# Minibinder mutations against a phosphopantetheine-containing protein

The target is a phosphopantetheine-containing protein from the FCB group, possibly a single domain of it.

Target sequence: MREKLLAYLADRIDGTELEDDTPIFSSGLIDSFDMVDLVLFIEKEAGLEMQAAEITLENFDSLGKILAFVETRSAT

Starting binder: SLAAQILALFKRIRGLASEVAKVDGEVYREAKEEFDRILVDWMDYGAETYGAGLPPDEEIEEEFLQRLEALKEFALEAIRAA

In silico complex, binder last:
Amino acid sequence: MREKLLAYLADRIDGTELEDDTPIFSSGLIDSFDMVDLVLFIEKEAGLEMQAAEITLENFDSLGKILAFVETRSAT
Amino acid sequence: SLAAQILALFKRIRGLASEVAKVDGEVYREAKEEFDRILVDWMDYGAETYGAGLPPDEEIEEEFLQRLEALKEFALEAIRAA
């Protein structure tokens, strides 16, 4: 999952060096359209059906947060 | 649920915006600006309700639906006019 998500984000951010704690939405690196596209990508690749309430900066504002969210949902 | 409808509208409007970009750059820019505002407002609301363990506020979520429905129609009108 990590490699797919990193490749996805790096393509959108033009291959900028992306650390696990780099803010992606609050920093302006991705916009709201990118956020919805990311939701769709995660649903496809992880086999999840997301809820609107789960779309938060706590879950989505960095690579590390997204990976932790996906792992938590997959374990339940 | 209202939240499920809200997410469905975010996804629907995102798809419509791709079509609007092909026919009307001005409407695309305006739609994107409003979409940005709605999404940021939604995430703030979520942090203060769902994130704080509080019950959802149906009146606020109905307002989100109304804003998203209006934005959907704004995008559809641009597509129909092309």

All structures and binding effects here are computational predictions, with no experimental measurements behind them.

## Asp36Ile

The first candidate, Asp36Ile in binder helix 2, is predicted to bind worse than the starting design, which remains the template for further mutations. Asp36 sits against target Ser32 and hydrogen-bonds to it. Isoleucine keeps the contact but cannot make that side-chain bond, and binder Lys32 stops packing against target Asp31. Losing the bond with nothing in return may be the cost.

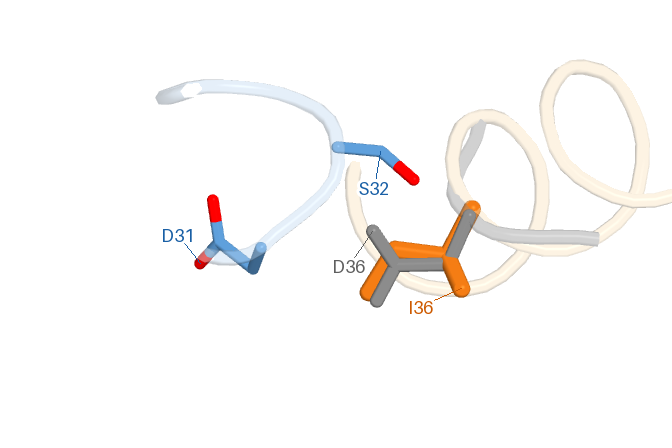
Asp36Ile beside target Asp31 and Ser32, with the old side chain in gray, the new one in orange and target residues in blue. The close-ups each come from a single predicted structure, whose polar contacts are dashed; the text follows the consensus of the predictions, so the two can differ.

## Asp36Leu

With Asp36Leu, predicted affinity is about the same, and the template keeps aspartate. Leucine also gives up the hydrogen bond to target Ser32, but unlike isoleucine it reaches target Phe25. That hydrophobic contact plausibly offsets the loss.

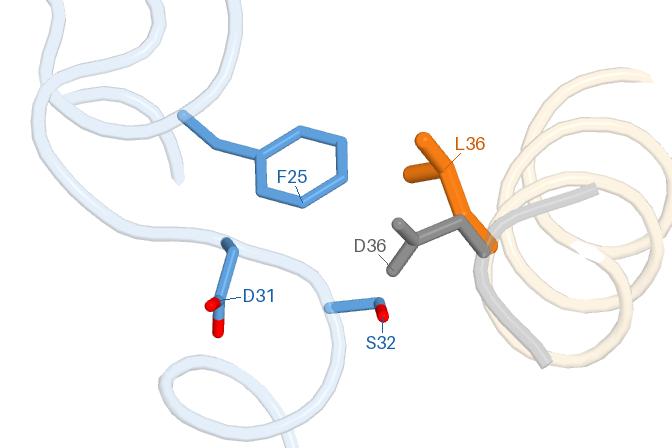
Asp36Leu with target Phe25, Asp31 and Ser32.

## Gly46Ala

Gly46Ala is favored by the calculation and becomes the new template. Glycine at this helix 2 position has no steady target contact, whereas the alanine methyl grazes target Ala53, Ile55 and Thr56. It may fill a little space there, and alanine's greater helix propensity could also steady the binder.

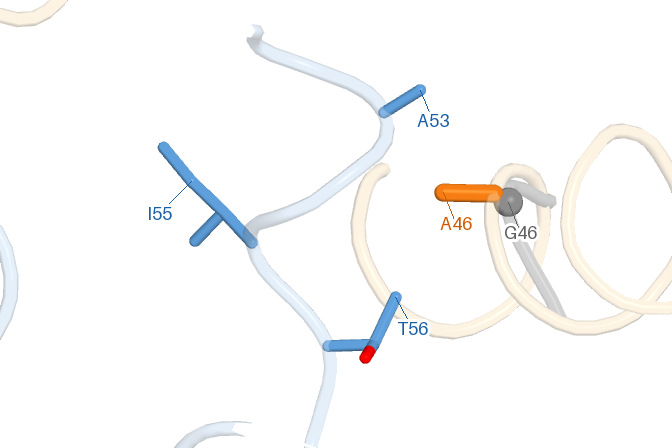
Gly46Ala with target Ala53, Ile55 and Thr56.

## Ile13Val

Ile13Val leaves predicted binding essentially unchanged and is not kept. Neither side chain at this helix 1 position makes a lasting contact with the target, so trimming a carbon removes nothing from the interface.

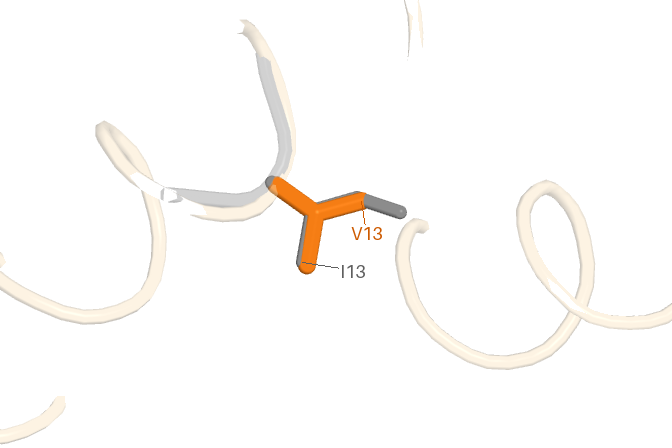
Ile13Val, with no target residue near enough to draw.

## Tyr28Leu

The calculation has no real preference for Tyr28Leu, so tyrosine stays in helix 2. Both residues rest against target Phe33. An aliphatic side chain apparently covers that ring about as well as an aromatic one.

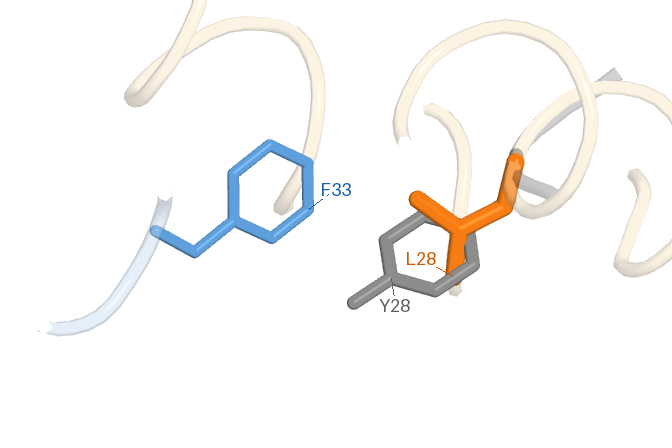
Tyr28Leu next to target Phe33.

## Ala3Pro

Predicted affinity holds level with Ala3Pro, and the template is unchanged. Both residues only brush target Ala52. Proline often disrupts helices, but it is probably tolerated here because the first turn of helix 1 does not need its backbone NH for helical hydrogen bonding.

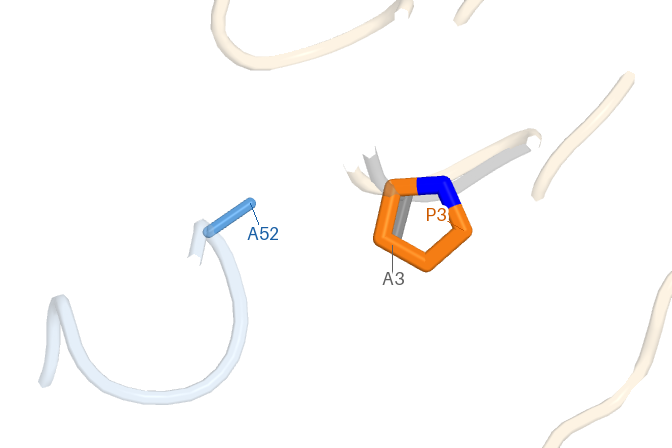
Ala3Pro near target Ala52.

## Phe10Met

Phe10Met, in helix 1, is predicted to bind about as well as the template and is set aside. Like phenylalanine, methionine makes only marginal contact with target Val36. New hydrogen bonds appear elsewhere, from binder Arg14 to the target Phe33 backbone and from the binder Asp36 backbone to target Ser32, but bring no clear predicted benefit.

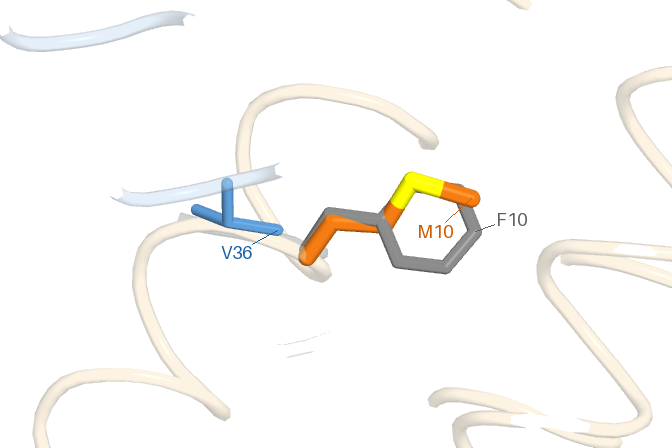
Phe10Met near target Val36.

## Ala46Lys

Ala46Lys is predicted to impair binding severely, so alanine stays. In place of alanine's light touch, lysine hydrogen-bonds to the backbone of target Ala52 and Ile55. Binder Leu7 shifts from target Gln51 to Ile55, while binder Lys32 and Asp36 lose their packing on target Asp31 and Ser32, respectively. A long, charged side chain seems to unseat the binder at a spot that suits a methyl group.

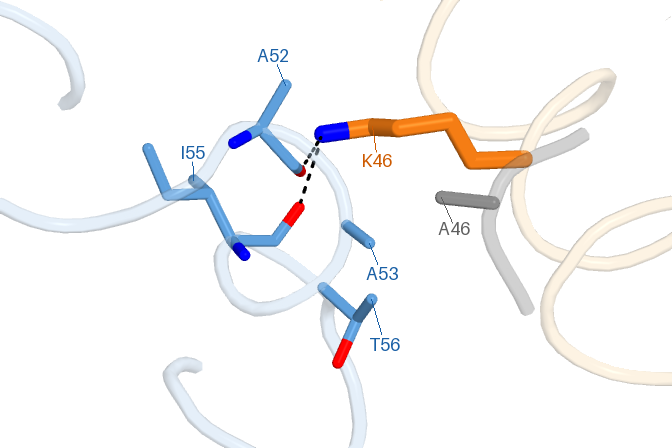
Ala46Lys with target Ala52, Ala53, Ile55 and Thr56.

## Ala3Gly

Ala3Gly is neutral in the calculation and is not carried forward. Glycine skims target Ala52 just as alanine and proline do, suggesting that this side chain contributes little.

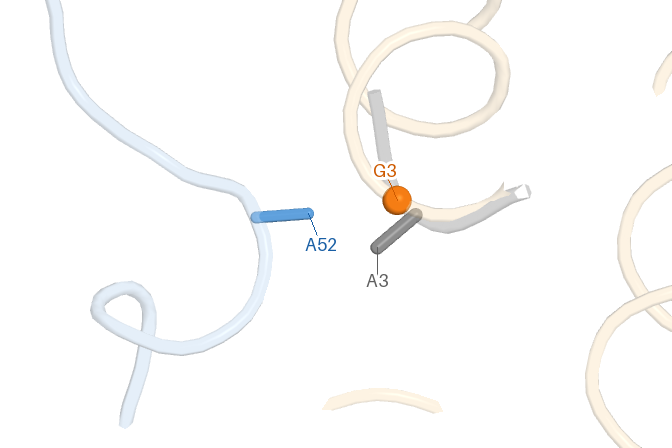
Ala3Gly near target Ala52.

## Leu39Lys

Predicted affinity is much lower with Leu39Lys, and the template retains leucine. Both side chains extend from helix 2 to target Ser32 and Met35, but lysine brings a charge with no acidic partner among those contacts. Binder Leu7 picks up target Ile55, while packing is lost between binder Arg14 and target Asp37, binder Asp36 and target Ser32, and binder Val40 and target Phe25. The likely problem is forcing a charge into a largely nonpolar patch.

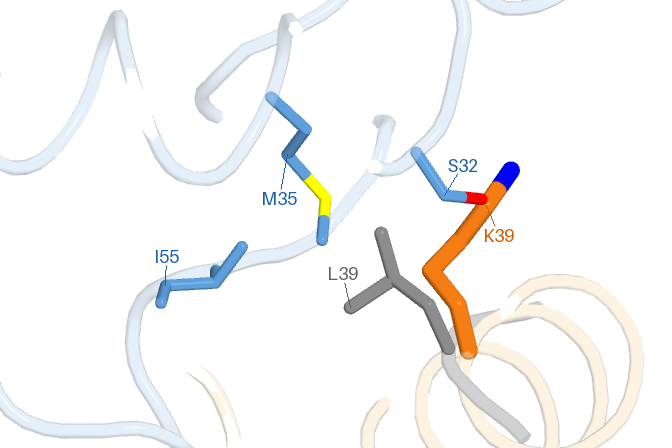
Leu39Lys with target Ser32, Met35 and Ile55.

## Phe10Gly

Phe10Gly is predicted to improve binding and joins Ala46 in the template. Position 10 still has only a glancing contact with target Val36. Binder Arg14 gains a hydrogen bond to the target Phe33 backbone, and binder Asp36 gains one from its backbone to target Ser32, while also coming close to the like-charged target Asp31.

Those same bonds appear with Phe10Met without a predicted gain, so the contacts alone do not explain this result. Removing bulk may let the helices settle differently against the target.

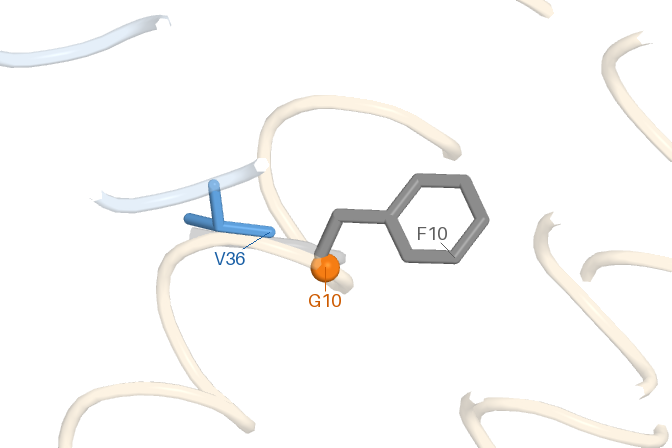
Phe10Gly near target Val36.

## Asp36Leu with Gly10 and Ala46

On the current template, Asp36Leu is disfavored by the calculation, so aspartate is retained. Asp36 now hydrogen-bonds to both the side chain and backbone of target Ser32. Leucine trades that network for packing on target Phe25 and Ser32, and removes the like-charge pairing with target Asp31. The binder Lys32 backbone also bonds to target Ser32, and binder Ala46 settles against target Ala53.

The same mutation is neutral on the starting design. Aspartate's richer bonding here probably makes it harder to replace, so a neutral result need not transfer between templates.

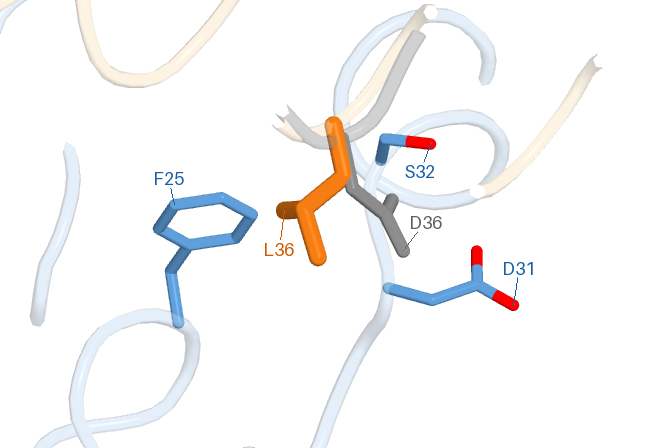
Asp36Leu with target Phe25, Asp31 and Ser32.

## Phe74Tyr

Phe74Tyr makes no appreciable difference to predicted binding and is left out. This helix 3 position has no consistent target contact with either ring, so the added hydroxyl gains no partner across the interface.

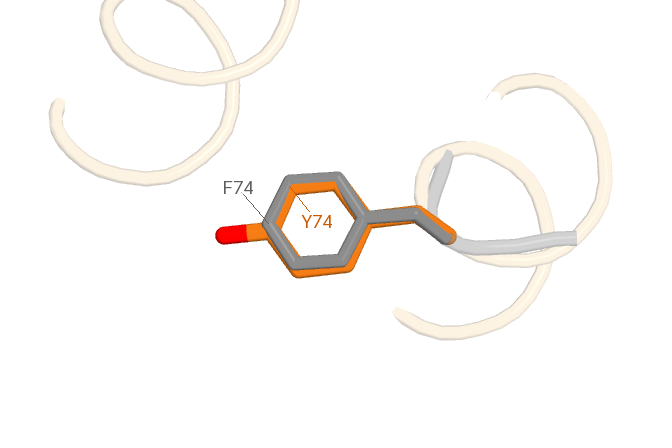
Phe74Tyr, with no target residue close enough to show.

## Glu26Arg

The Glu26Arg candidate has about the same predicted affinity as the template, which keeps glutamate. Neither residue at this helix 2 position engages the target steadily. Although the target is acidic overall, reversing a charge away from the interface appears to do little.

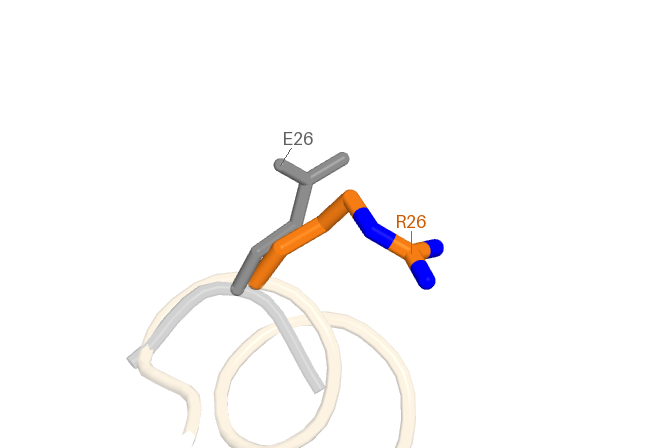
Glu26Arg, with no target residue within drawing range.

## Arg14Gln

Arg14Gln is strongly disfavored by the calculation and is dropped. From helix 1, arginine forms a salt bridge with target Asp37, hydrogen-bonds to the target Phe33 backbone, and lies against target Phe33, Val36 and Asp37. The shorter, neutral glutamine manages only contact with Phe33 and a hydrogen bond to Asp37.

Binder Leu7 also leaves target Met50, Gln51 and Ala52, while binder Leu2 meets target Ala52 and binder Ala3 meets target Gln51 and Ala52. This suggests that arginine's charge and reach help position the whole helix.

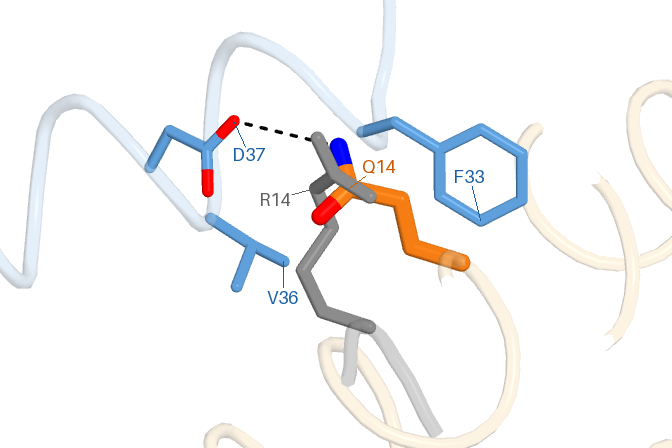
Arg14Gln with target Phe33, Val36 and Asp37.

## Ala3Pro with Gly10 and Ala46

On this template, Ala3Pro again leaves predicted affinity about where it is, and alanine remains. Either residue just grazes target Ala52, consistent with a permissive position at the edge of the interface.

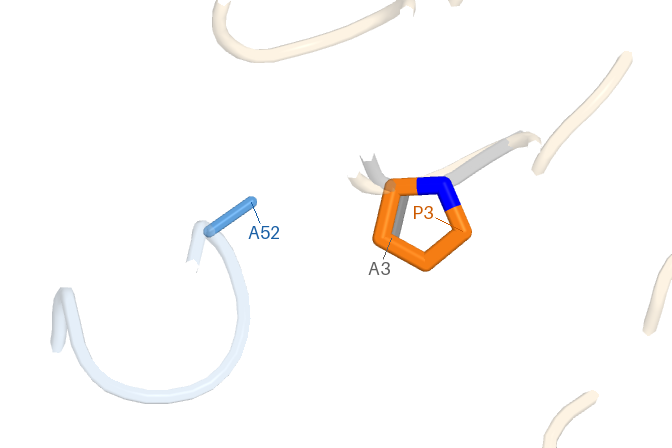
Ala3Pro beside target Ala52.

## Met43Trp

The Met43Trp candidate is predicted to bind far worse and is not adopted. Methionine in helix 2 nestles among target Phe25, Ile55, Thr56 and Leu57. Tryptophan touches all of these and adds target Met35, but binder Leu7 loses target Met50 and Gln51, and binder Arg14 loses its bond to the target Phe33 backbone. The rigid indole is probably too bulky for the pocket, gaining local contact at the expense of the overall fit.

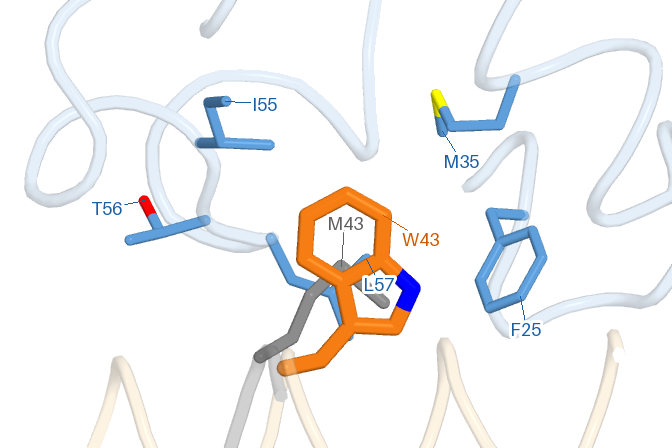
Met43Trp among target Phe25, Met35, Ile55, Thr56 and Leu57.

## Lys11Asn

Lys11Asn lowers predicted affinity sharply, so lysine is kept. From helix 1, Lys11 lies across target Leu40 and forms a salt bridge with target Glu43. Asparagine preserves only the Leu40 contact.

Binder Leu7 moves from target Gln51 and Ala52 to Val39, binder Ala3 takes up the vacated contacts, and binder Arg14 loses its bond to the target Phe33 backbone. As with Arg14Gln, losing a salt bridge appears to let helix 1 slip.

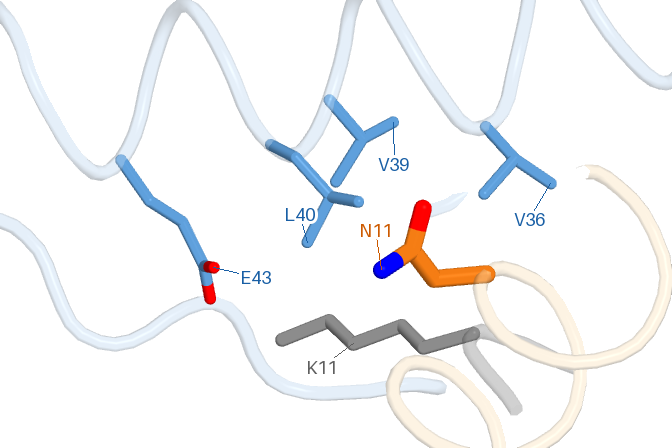
Lys11Asn with target Val36, Val39, Leu40 and Glu43.

## What this target wants from a binder

The best design carries Phe10Gly and Gly46Ala. It is predicted to bind better than the starting design, and its interface is modelled with confidence.

Final binder: SLAAQILALGKRIRGLASEVAKVDGEVYREAKEEFDRILVDWMDYAAETYGAGLPPDEEIEEEFLQRLEALKEFALEAIRAA

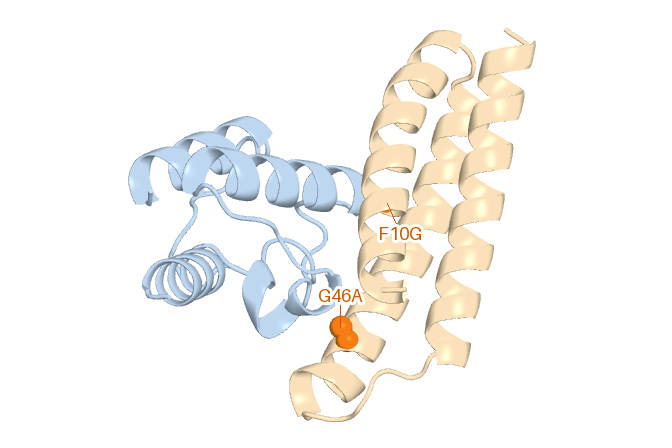
The final complex, with the target in pale blue, the binder in pale orange and the side chains that differ from the start as orange spheres.

On binder helix 1, the predictions favor long, positively charged side chains at positions 11 and 14, paired with target Glu43 and Asp37. Shorter, neutral amides do poorly at both.

On helix 2, they favor hydrophobic residues of moderate size: Leu39 against target Phe25, Ser32 and Met35, and Met43 in the pocket formed by target Phe25, Ile55, Thr56 and Leu57. Asp36 is preferred in the final design, probably for its hydrogen bonds to target Ser32. Small residues do best at two lightly contacting positions, with alanine at 46 and glycine at 10.

Other modelled contacts are never mutated here, so their importance is untested. These include binder Leu7 on target Met50, Gln51 and Ala52, binder Phe35 on target Phe33 and Val36, the salt bridge from binder Lys32 to target Asp31, and the hydrogen bond from binder Trp42 to the target Ala52 backbone.

The calculations argue against lysine at binder positions 39 and 46, tryptophan at 43, and giving up either helix 1 salt bridge. Binder positions 3, 13, 26, 28 and 74 tolerate the substitutions tried, with no predicted gain.